The target is Host range protein, with this sequence: MITVNRCTERASAIVWTVEYLGLPEGFTTLSEYADYVDELMDDAGYEEFYFKTAEGYPVAYVALCISNDIHHKGDILDITNIVLKPRTGFAPWVWRWVYAEATRRGCQWVSRCEHEHDGSIRNVFKRV

The starting nanobody, numbered sequentially rather than by an antibody scheme, is: EVQLVESGGGLVQAGGSLRLSCVASGIDVEYSLLAWYRQPPGNERDWVATIYQDYSKYADSVKGRFTVSRDNAKNTLYLQMNSLEPEDTATYYCWDDRHGIWGQGTLVTVSS

Co-folded model of the target and the binder:
């Protein structure tokens, strides 16, 4: 059984990101990258969650907030970050929880960003 | 087979220090995402500290008092605990993220 717990740290998620994708361009050490991420996320005001197994270890991380914009009627559950522990099959469980959470909060939309190869950002919105 | 064995717990007076060890087999601590958790009596396990390569992070409640480190030659993870308080009383566990394995725990009791 997967449980979802609110958290205030993201150490495992940072390491999973670097383990899977490598250190992002412009950073020379993991500590430099982690400090940068922590500084931004600690100040951002997102709600953060770990998905944990019955044994209590984390397998996925989600950061989210409620947003609104003039192009979408109703509240948007904005998924600002999703990080999956590499080599796990938990993505469907994470997305099921996301839509259930959007429903529970009365959101009409779930959104996430996709980064294109040319450096542009595409926002994807799905009706709940 | 991956195994983690904690040791170094015991009874200590408030203000004292202890160093916990976690001897690993079946993994290389140098390349592992490892953590310390603690379970106070009658409570759930709480995160204490994480270490991976040159990165470490601490729970606010232990920041400045506890230090996580490792000895790659001995394949051992350490938790140095200074300025201990009665609230630090717990069973301490090390954790290997990749395999989802806990050690069996070592009890730390801090008396006032």
């Amino acid at each position: 059984m997967i449980t979802v717990n609110r958290c205030t740290e993201r150490a495992s998620a940072i390491v999973w990101t670097v383990e899977y994708l490598g250190l992002p361009e412009g950073f020379t050490t993991l500590s430099e990258y982690a400090d940068y991420v922590d500084e931004l996320m600690d100040d951002a005001g997102y709600e953060e969650f770990y998905f944990k197994t019955a044994e209590g270890y984390p397998v996925a991380y989600v950061a989210l907030c409620i947003s609104n914009d003039i192009h979408h009627k109703g509240d948007i559950l904005d998924i600002t970050n999703i990080v999956l522990k590499p080599r796990t099959g938990f993505a469907p469980w994470v997305w099921r929880w996301v839509y259930a959470e959007a429903t529970r909060r009365g959101c009409q939309w779930v959104s996430r960003c996709e980064h294109e190869h040319d450096g542009s950002i595409r926002n994807v919105f799905k009706r709940v | 087979e991956v195994q983690l064995v904690e040791s170094g717990g015991g009874l200590v007076q408030a203000g004292g220090s202890l160093r916990l060890s976690c001897v690993a087999s079946g993994i290389d601590v140098e390349y592992s995402l490892l953590a310390w958790y603690r379970q106070p009596p009658g409570n759930e396990r709480d995160w204490v500290a994480t270490i991976y390569q040159d990165y470490s992070k601490y729970a606010d409640s232990v920041k400045g008092r506890f230090t996580v480190s490792r000895d790659n030659a001995k394949n051992t993870l350490y938790l140095q605990m200074n300025s201990l308080e009665p609230e630090d009383t717990a069973t301490y566990y090390c954790w290997d993220d990749r395999h989802g394995i806990w050690g069996q725990g070592t009890l730390v009791t801090v008396s006032s």

All structures and binding outcomes here are computer predictions, not laboratory measurements.

## Candidate 1: Q53L and D54N

Both edits fall in the binder's CDR2 loop, where Gln53 grazes target Leu30 and Asp54 hydrogen-bonds to target Ser31. Relative to the parent sequence, the pair seems to leave predicted complex formation about the same, so neither is kept.

Leu53 finds no lasting contact, and Asn54 only brushes Ser31. The contacts don't explain why losing the hydrogen bonds costs so little.

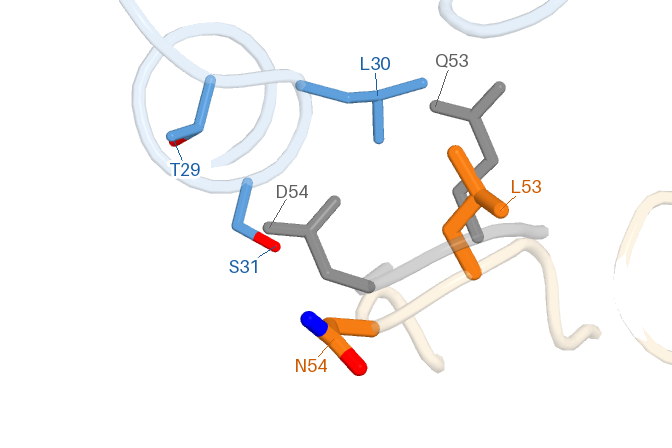
D54N and Q53L beside target Thr29, Leu30 and Ser31, with old side chains gray, new ones orange and target residues blue. The close-ups each come from a single predicted structure, whose polar contacts are dashed; a bond that most other predictions lack is treated as absent in the text.

## Candidate 2: D54P, Y55F and D97H

Besides changing Asp54, these edits replace Tyr55, which rests on target Ala11, Val15, Leu30 and Ala34, and CDR3's Asp97, which hydrogen-bonds to target Trp16 and forms a salt bridge with target Lys85. The predicted verdict is a loss.

The variant cannot be placed reliably on the target. Removing both aspartates probably sacrifices polar contacts in two loops, though no single edit can be blamed.

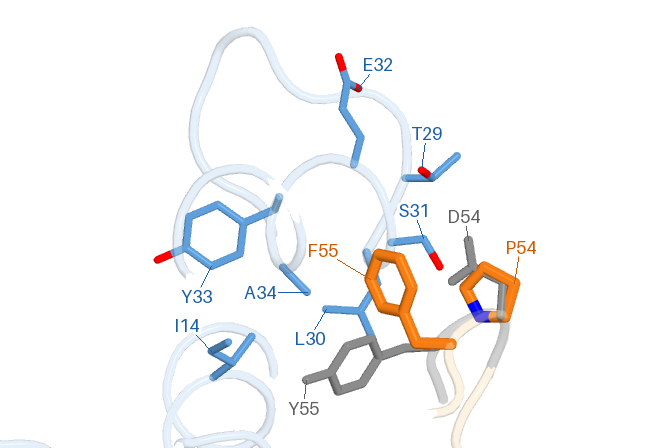
Y55F and D54P overlaid on the parent's pose, near target Ile14, Leu30, Ser31 and Ala34.

## Candidate 3: Y52D and D97G

Tyr52 in CDR2 covers target Val15 and Leu30, while Asp97 holds target Trp16 and Lys85. Swapped into the parent sequence, these edits severely impair predicted binding.

No dependable binding geometry emerges. Aspartate would put a charge against a hydrophobic patch, and glycine has no side chain to pair with Lys85, so either could hurt.

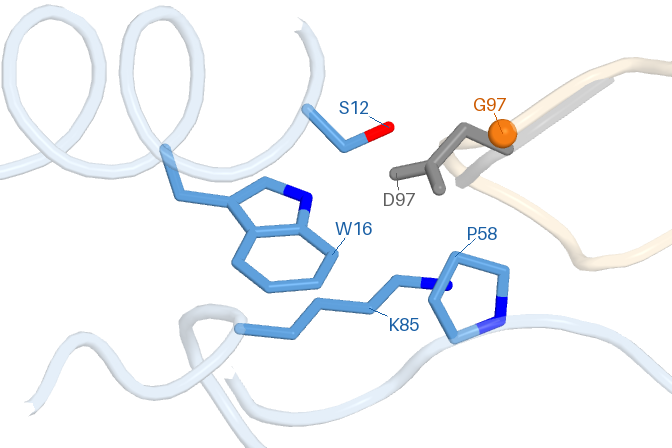
D97G overlaid on the parent's pose, with target Ser12, Trp16, Pro58 and Lys85.

## Candidate 4: Y52K and Y55G

These two CDR2 tyrosines share a target surface made of Ala11, Val15, Leu30 and Ala34. Between parent and variant, the better predicted binder is the parent, by a wide margin.

The variant's placement is uncertain. A charged lysine and a bare glycine are likely poor substitutes for two rings that shield nonpolar surface from water.

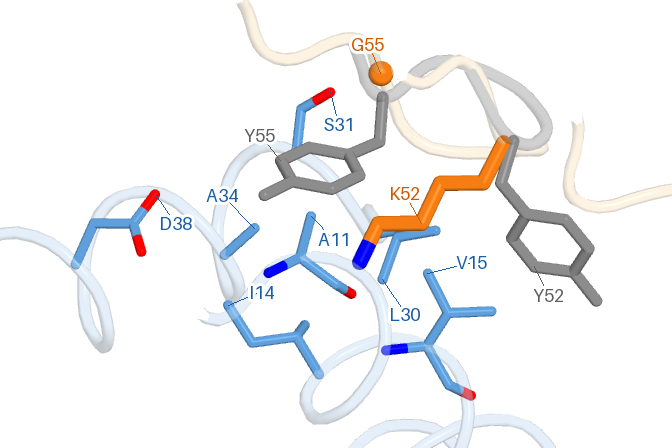
Y55G and Y52K on the parent's pose, facing target Ala11, Val15, Leu30 and Ala34.

## Candidate 5: Y55L and K57R

Tyr55 spans that same surface, and nearby Lys57 in CDR2 forms a salt bridge with target Asp38. The variant's predicted affinity comes out ahead, and it becomes the parent sequence.

Leu55 keeps to Leu30 and Ala34. Arg57 lies against Ala11 and bridges both target Asp35 and Asp38, as its broad charged tip allows. Binder Asp54 also gains hydrogen bonds to target Thr29 and the Leu30 backbone. The loop may sit more snugly, but this candidate alone cannot divide the credit.

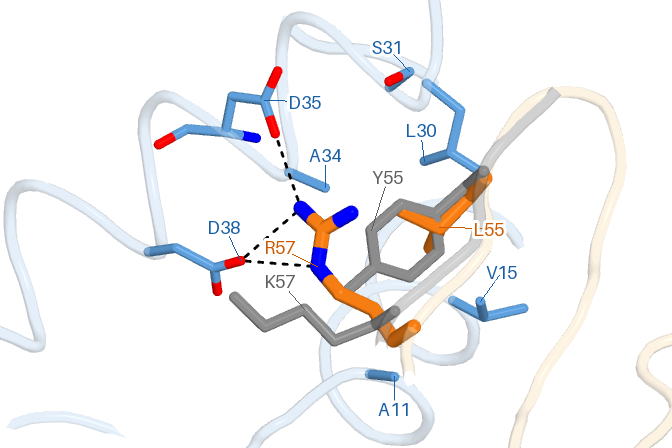
Y55L and K57R with target Ala11, Leu30, Ala34, Asp35 and Asp38.

## Candidate 6: L55Y

Leu55, which touches target Leu30 and Ala34, returns to tyrosine while Arg57 stays. Judged against the parent sequence, the predicted effect on binding is a reduction.

Tyr55 regains target Ala11 and Val15, but neighboring Asp54 loses its hydrogen bonds to target Thr29 and the backbone of Leu30 and Ser31, gaining one from its own backbone to Ser31. Alongside Arg57, leucine seems to position Asp54 better.

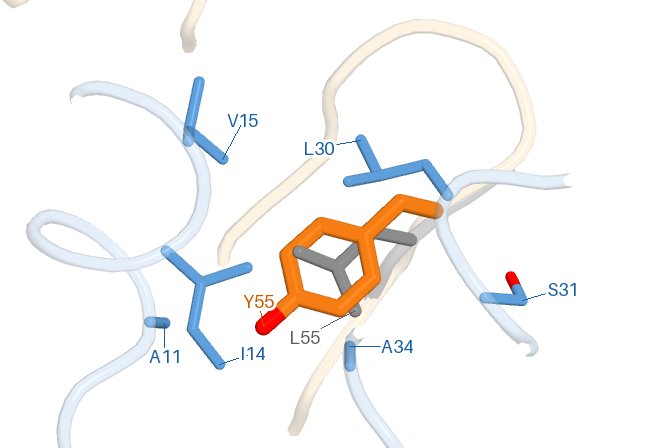
L55Y among target Ala11, Val15, Leu30, Ser31 and Ala34.

## Candidate 7: R98Y

Arg98 in CDR3 sits close to another positive charge, target Arg87. Relative to the parent sequence, R98Y is predicted to disfavor complex formation.

Tyr98 lies against Arg87 and hydrogen-bonds to it. Trading repulsion for a bond looks helpful, so the contacts don't explain this result.

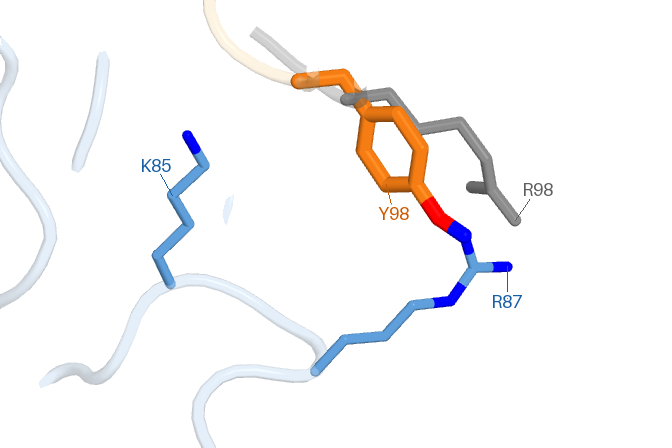
R98Y next to target Lys85 and Arg87.

## Candidate 8: R57W and R98D

Two binder arginines go: Arg57, which pairs with target Asp35 and Asp38, and Arg98, near target Arg87. The computed verdict is a heavy loss.

No trustworthy complex is found. Asp98 could in principle attract Arg87, but tryptophan cannot replace the salt bridges at position 57, a plausible cause that this pair cannot isolate.

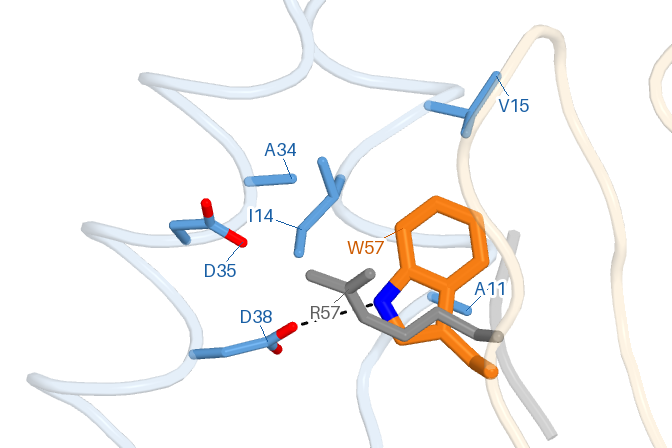
R57W near target Ala11, Ala34, Asp35 and Asp38.

## Candidate 9: R57N

Here only Arg57 changes, the residue that touches target Ala11 and bridges Asp35 and Asp38. Introduced into the parent sequence, R57N sharply weakens modelled binding.

The binder has no well-defined position. Asparagine is short and neutral, which suggests that this acidic stretch of the target calls for a long, positive side chain.

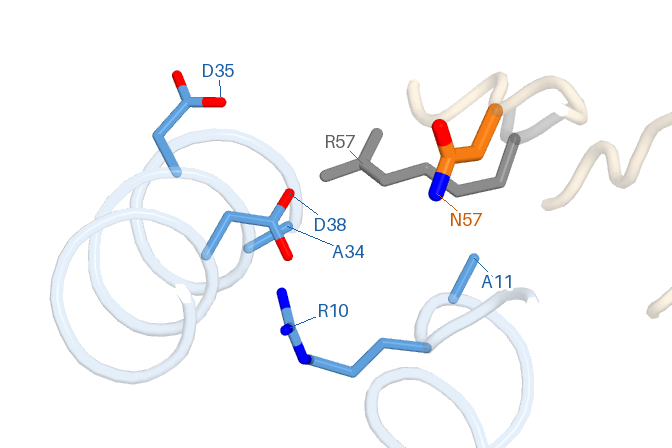
R57N with target Arg10, Ala11, Asp35 and Asp38.

## Candidate 10: L55Y and H99N

Leu55 contacts target Leu30 and Ala34, whereas His99 in CDR3 has no steady partner. Of the parent sequence and this variant, the parent is expected to bind better.

Asn99 makes no lasting contact either. Tyr55 again reaches Ala11 and Val15 while Asp54 sheds hydrogen bonds, and binder Asp97 now lies near the like charge of target Glu19. The resemblance to candidate 6 points toward the tyrosine.

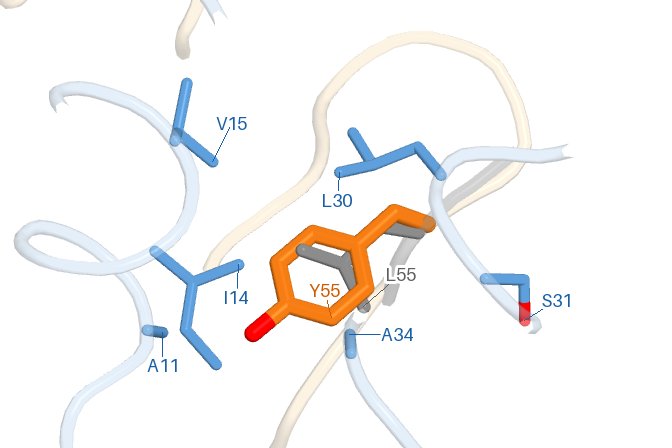
L55Y against target Ala11, Ile14, Val15, Leu30 and Ala34.

## Candidate 11: S32Y

Ser32 sits in CDR1 and makes no consistent contact with the target. Set against the parent sequence, the variant comes out ahead in computed affinity, and S32Y is carried forward.

Tyr32 has no steady target contact either, and binder Thr50 loses touch with target Ala11. The contacts don't account for the gain, though the ring might help shape the binder's loops.

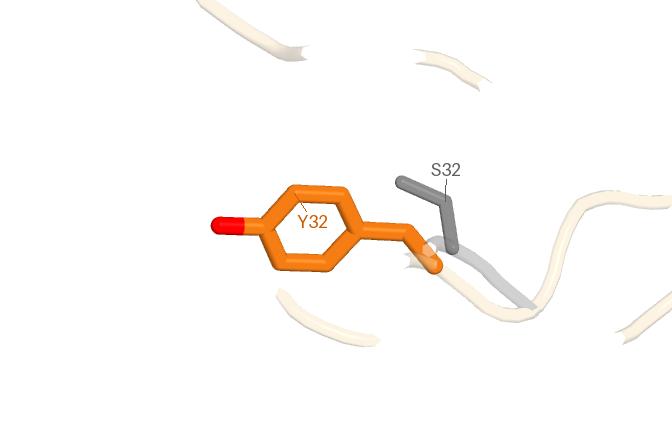
S32Y, with no target residue close enough to draw.

## Candidate 12: D97K

Asp97 hydrogen-bonds to target Trp16 and holds target Lys85 through packing, a backbone hydrogen bond and a salt bridge. The predicted effect of D97K on binding is a large reduction.

The complex is no longer modelled with confidence. Reversing the charge probably turns attraction to Lys85 into repulsion and removes the acceptor for Trp16.

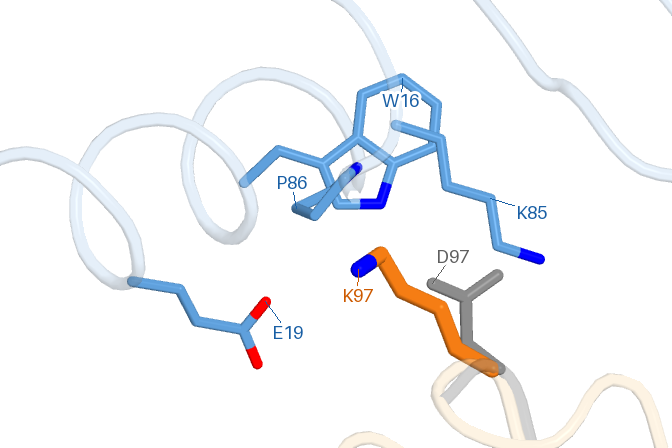
D97K overlaid on the parent's pose, with target Trp16, Glu19, Lys85 and Pro86.

## Candidate 13: D54T

Asp54 hydrogen-bonds to target Thr29 and Ser31 and to the backbone of Leu30 and Ser31. Compared with the parent sequence, D54T appears to strongly disfavor the predicted complex.

Thr54 only skims Ser31. Binder Gln53 also loses Leu30, and framework Tyr37 loses target Tyr57. Aspartate suits the exposed backbone at the start of a helix. Since similarly shaped asparagine is tolerated in candidate 1, albeit in another background, threonine's branched shape may matter as well as its missing charge.

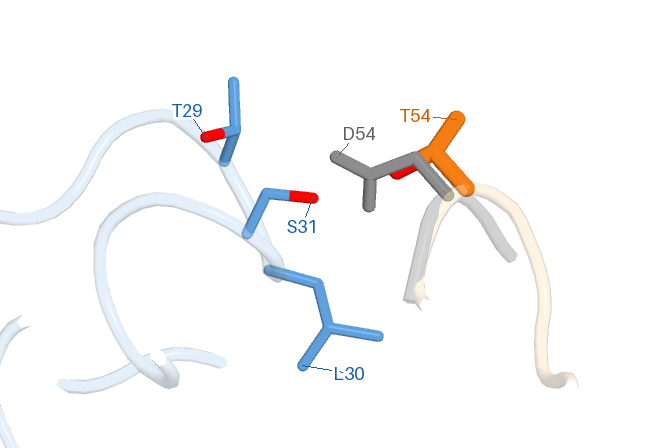
D54T beside target Thr29, Leu30 and Ser31.

## Candidate 14: L33Y and L55Q

Leu33 in CDR1 leans on target Val15, and Leu55 on target Leu30 and Ala34. The predicted verdict is a steep loss.

There is no reliable pose to inspect. Tyrosine may crowd the space by Val15, and polar glutamine may suit the hydrophobic patch poorly, but their effects cannot be separated.

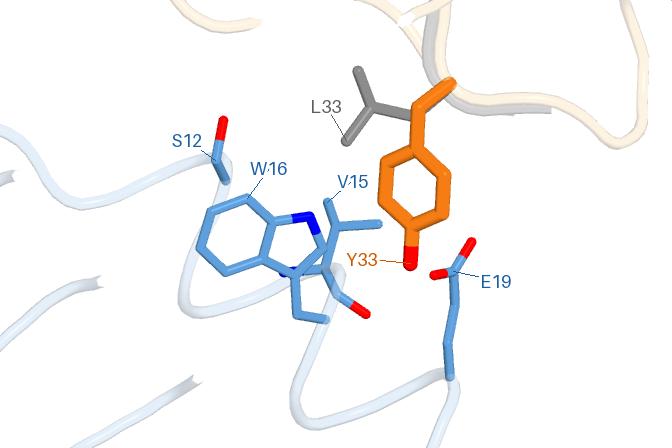
L33Y on the parent's pose, near target Ser12, Val15, Trp16 and Glu19.

## Candidate 15: L33N, L55Y and R57K

Leu33 touches target Val15, Leu55 touches target Leu30 and Ala34, and Arg57 bridges target Asp35 and Asp38. Swapped in together, the edits boost predicted binding, and all three enter the parent sequence.

Asn33 still meets Val15, Tyr55 spreads over target Ala11, Val15, Leu30, Ser31 and Ala34, and Lys57 retains Ala11 and Asp38. Binder Arg98 leaves target Arg87 to pair with target Glu19 and rest on Tyr20, although binder Asp97 also nears Glu19.

This time Asp54 keeps its hydrogen bonds beside Tyr55. The accompanying edits may let the ring fit without disturbing its neighbor, but none can take sole credit.

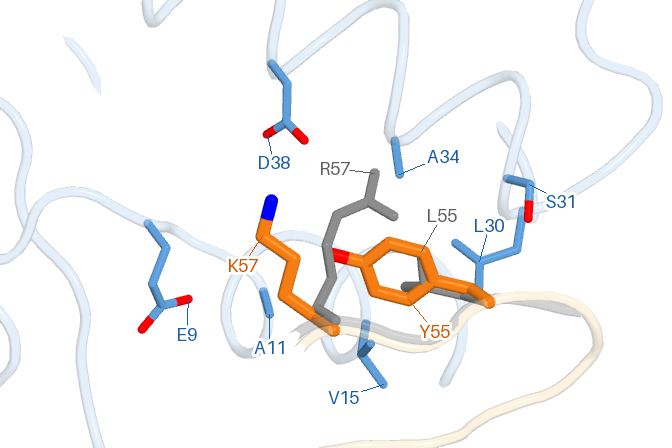
L55Y and R57K with target Ala11, Val15, Leu30, Ala34 and Asp38.

## Candidate 16: Y52V, Q53K and W95K

Tyr52 contacts target Val15, Glu19 and Leu30, Gln53 also meets Leu30, and CDR3's Trp95 lies against target Tyr57. Of the two sequences, the parent is by far the better predicted binder.

The variant settles into no convincing arrangement. Losing two aromatic rings while adding charges beside nonpolar surfaces probably undermines packing in both loops.

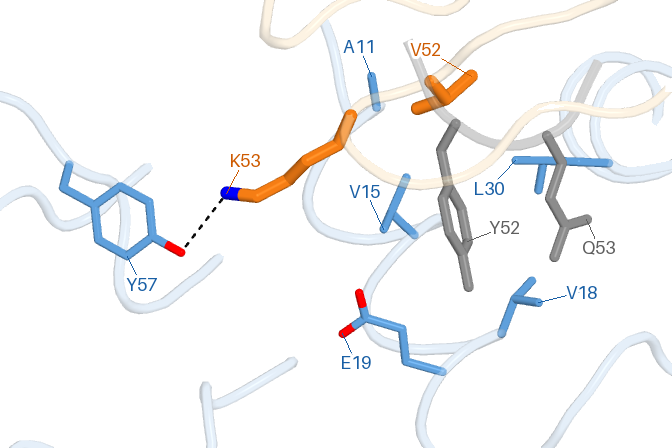
Y52V and Q53K near target Val15, Glu19, Leu30 and Tyr57.

## Candidate 17: Y52P, D54G and R98V

These edits replace Tyr52 over target Val15 and Leu30, Asp54 along target Thr29 to Ser31, and Arg98 at target Glu19 and Tyr20. The variant's expected affinity falls far behind that of the parent sequence.

Its contacts cannot be assigned with confidence. A ring, a hydrogen-bonding side chain and a salt bridge partner go at once, and proline and glycine may also reshape CDR2.

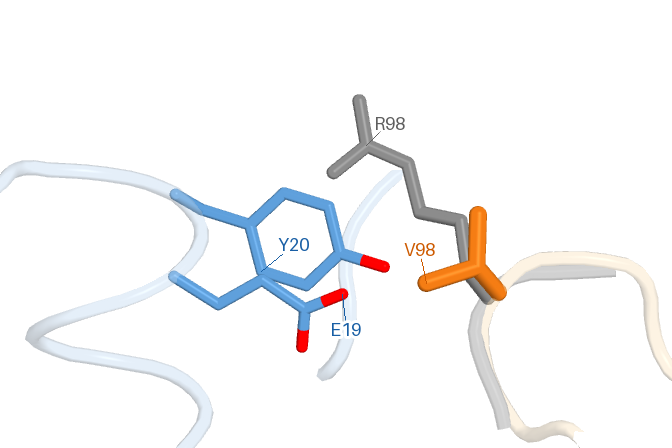
R98V overlaid on the parent's pose, beside target Glu19 and Tyr20.

## Candidate 18: D54W

Asp54 is tucked against target Thr29, Leu30 and Ser31, hydrogen-bonding to each. Against the parent sequence, the modelled effect of D54W on binding is a major reduction.

No secure placement results. Tryptophan is probably too bulky for this spot, and its side chain cannot accept those hydrogen bonds.

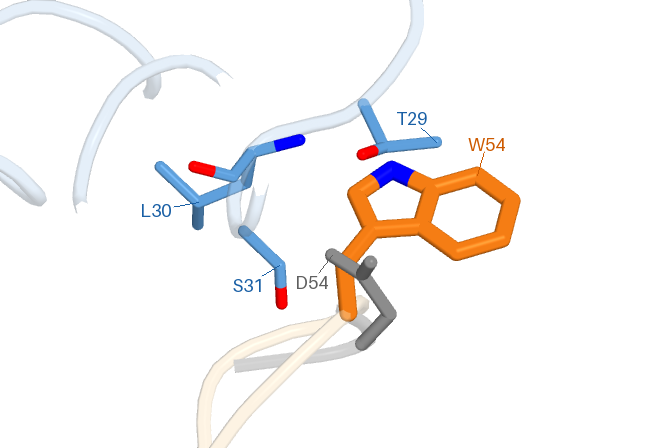
D54W on the parent's pose, with target Thr29, Leu30 and Ser31.

## What this target wants

The best design is candidate 15, predicted to bind far better than the start. It differs only by S32Y and L33N, since positions 55 and 57 have returned to their original residues.

Its sequence is: EVQLVESGGGLVQAGGSLRLSCVASGIDVEYYNLAWYRQPPGNERDWVATIYQDYSKYADSVKGRFTVSRDNAKNTLYLQMNSLEPEDTATYYCWDDRHGIWGQGTLVTVSS

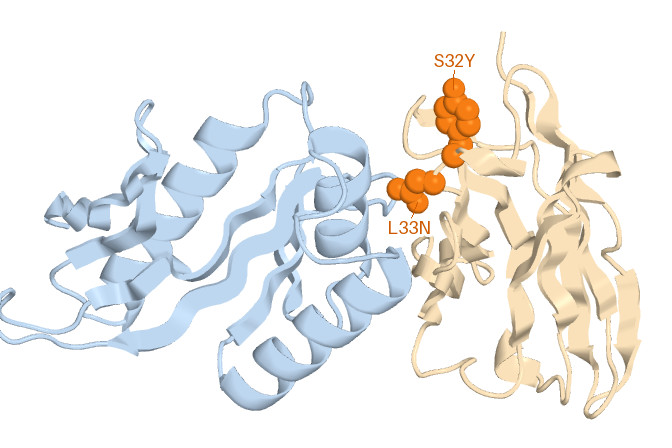
The final complex, with the target pale blue, the binder pale orange and side chains that differ from the start as orange spheres.

The predictions favor a CDR2 that covers the target's hydrophobic patch around Val15, Leu30 and Ala34, with tyrosine at binder position 52 and tyrosine or leucine at 55. Leucine does better alongside Leu33 and Arg57, while the best design combines Tyr55 with Asn33 and Lys57. Beside that patch, they favor a compact aspartate at 54 for target Thr29 to Ser31, and lysine or arginine at 57 for target Asp38.

In CDR3, they favor Asp97 facing target Trp16 and Lys85, and Arg98, which can reach target Glu19. Binder Trp95 and framework Tyr37 and Trp102 gather around target Tyr57, though none is tested alone. In CDR1, tyrosine is preferred to serine at 32 for unclear reasons, and asparagine fits at 33.

The clearest things to avoid, according to the predictions, are a positive charge at 97, a short neutral residue at 57, and a branched or bulky one at 54. Every variant lacking Tyr52 also fares much worse, always alongside other edits, so that ring is probably worth keeping.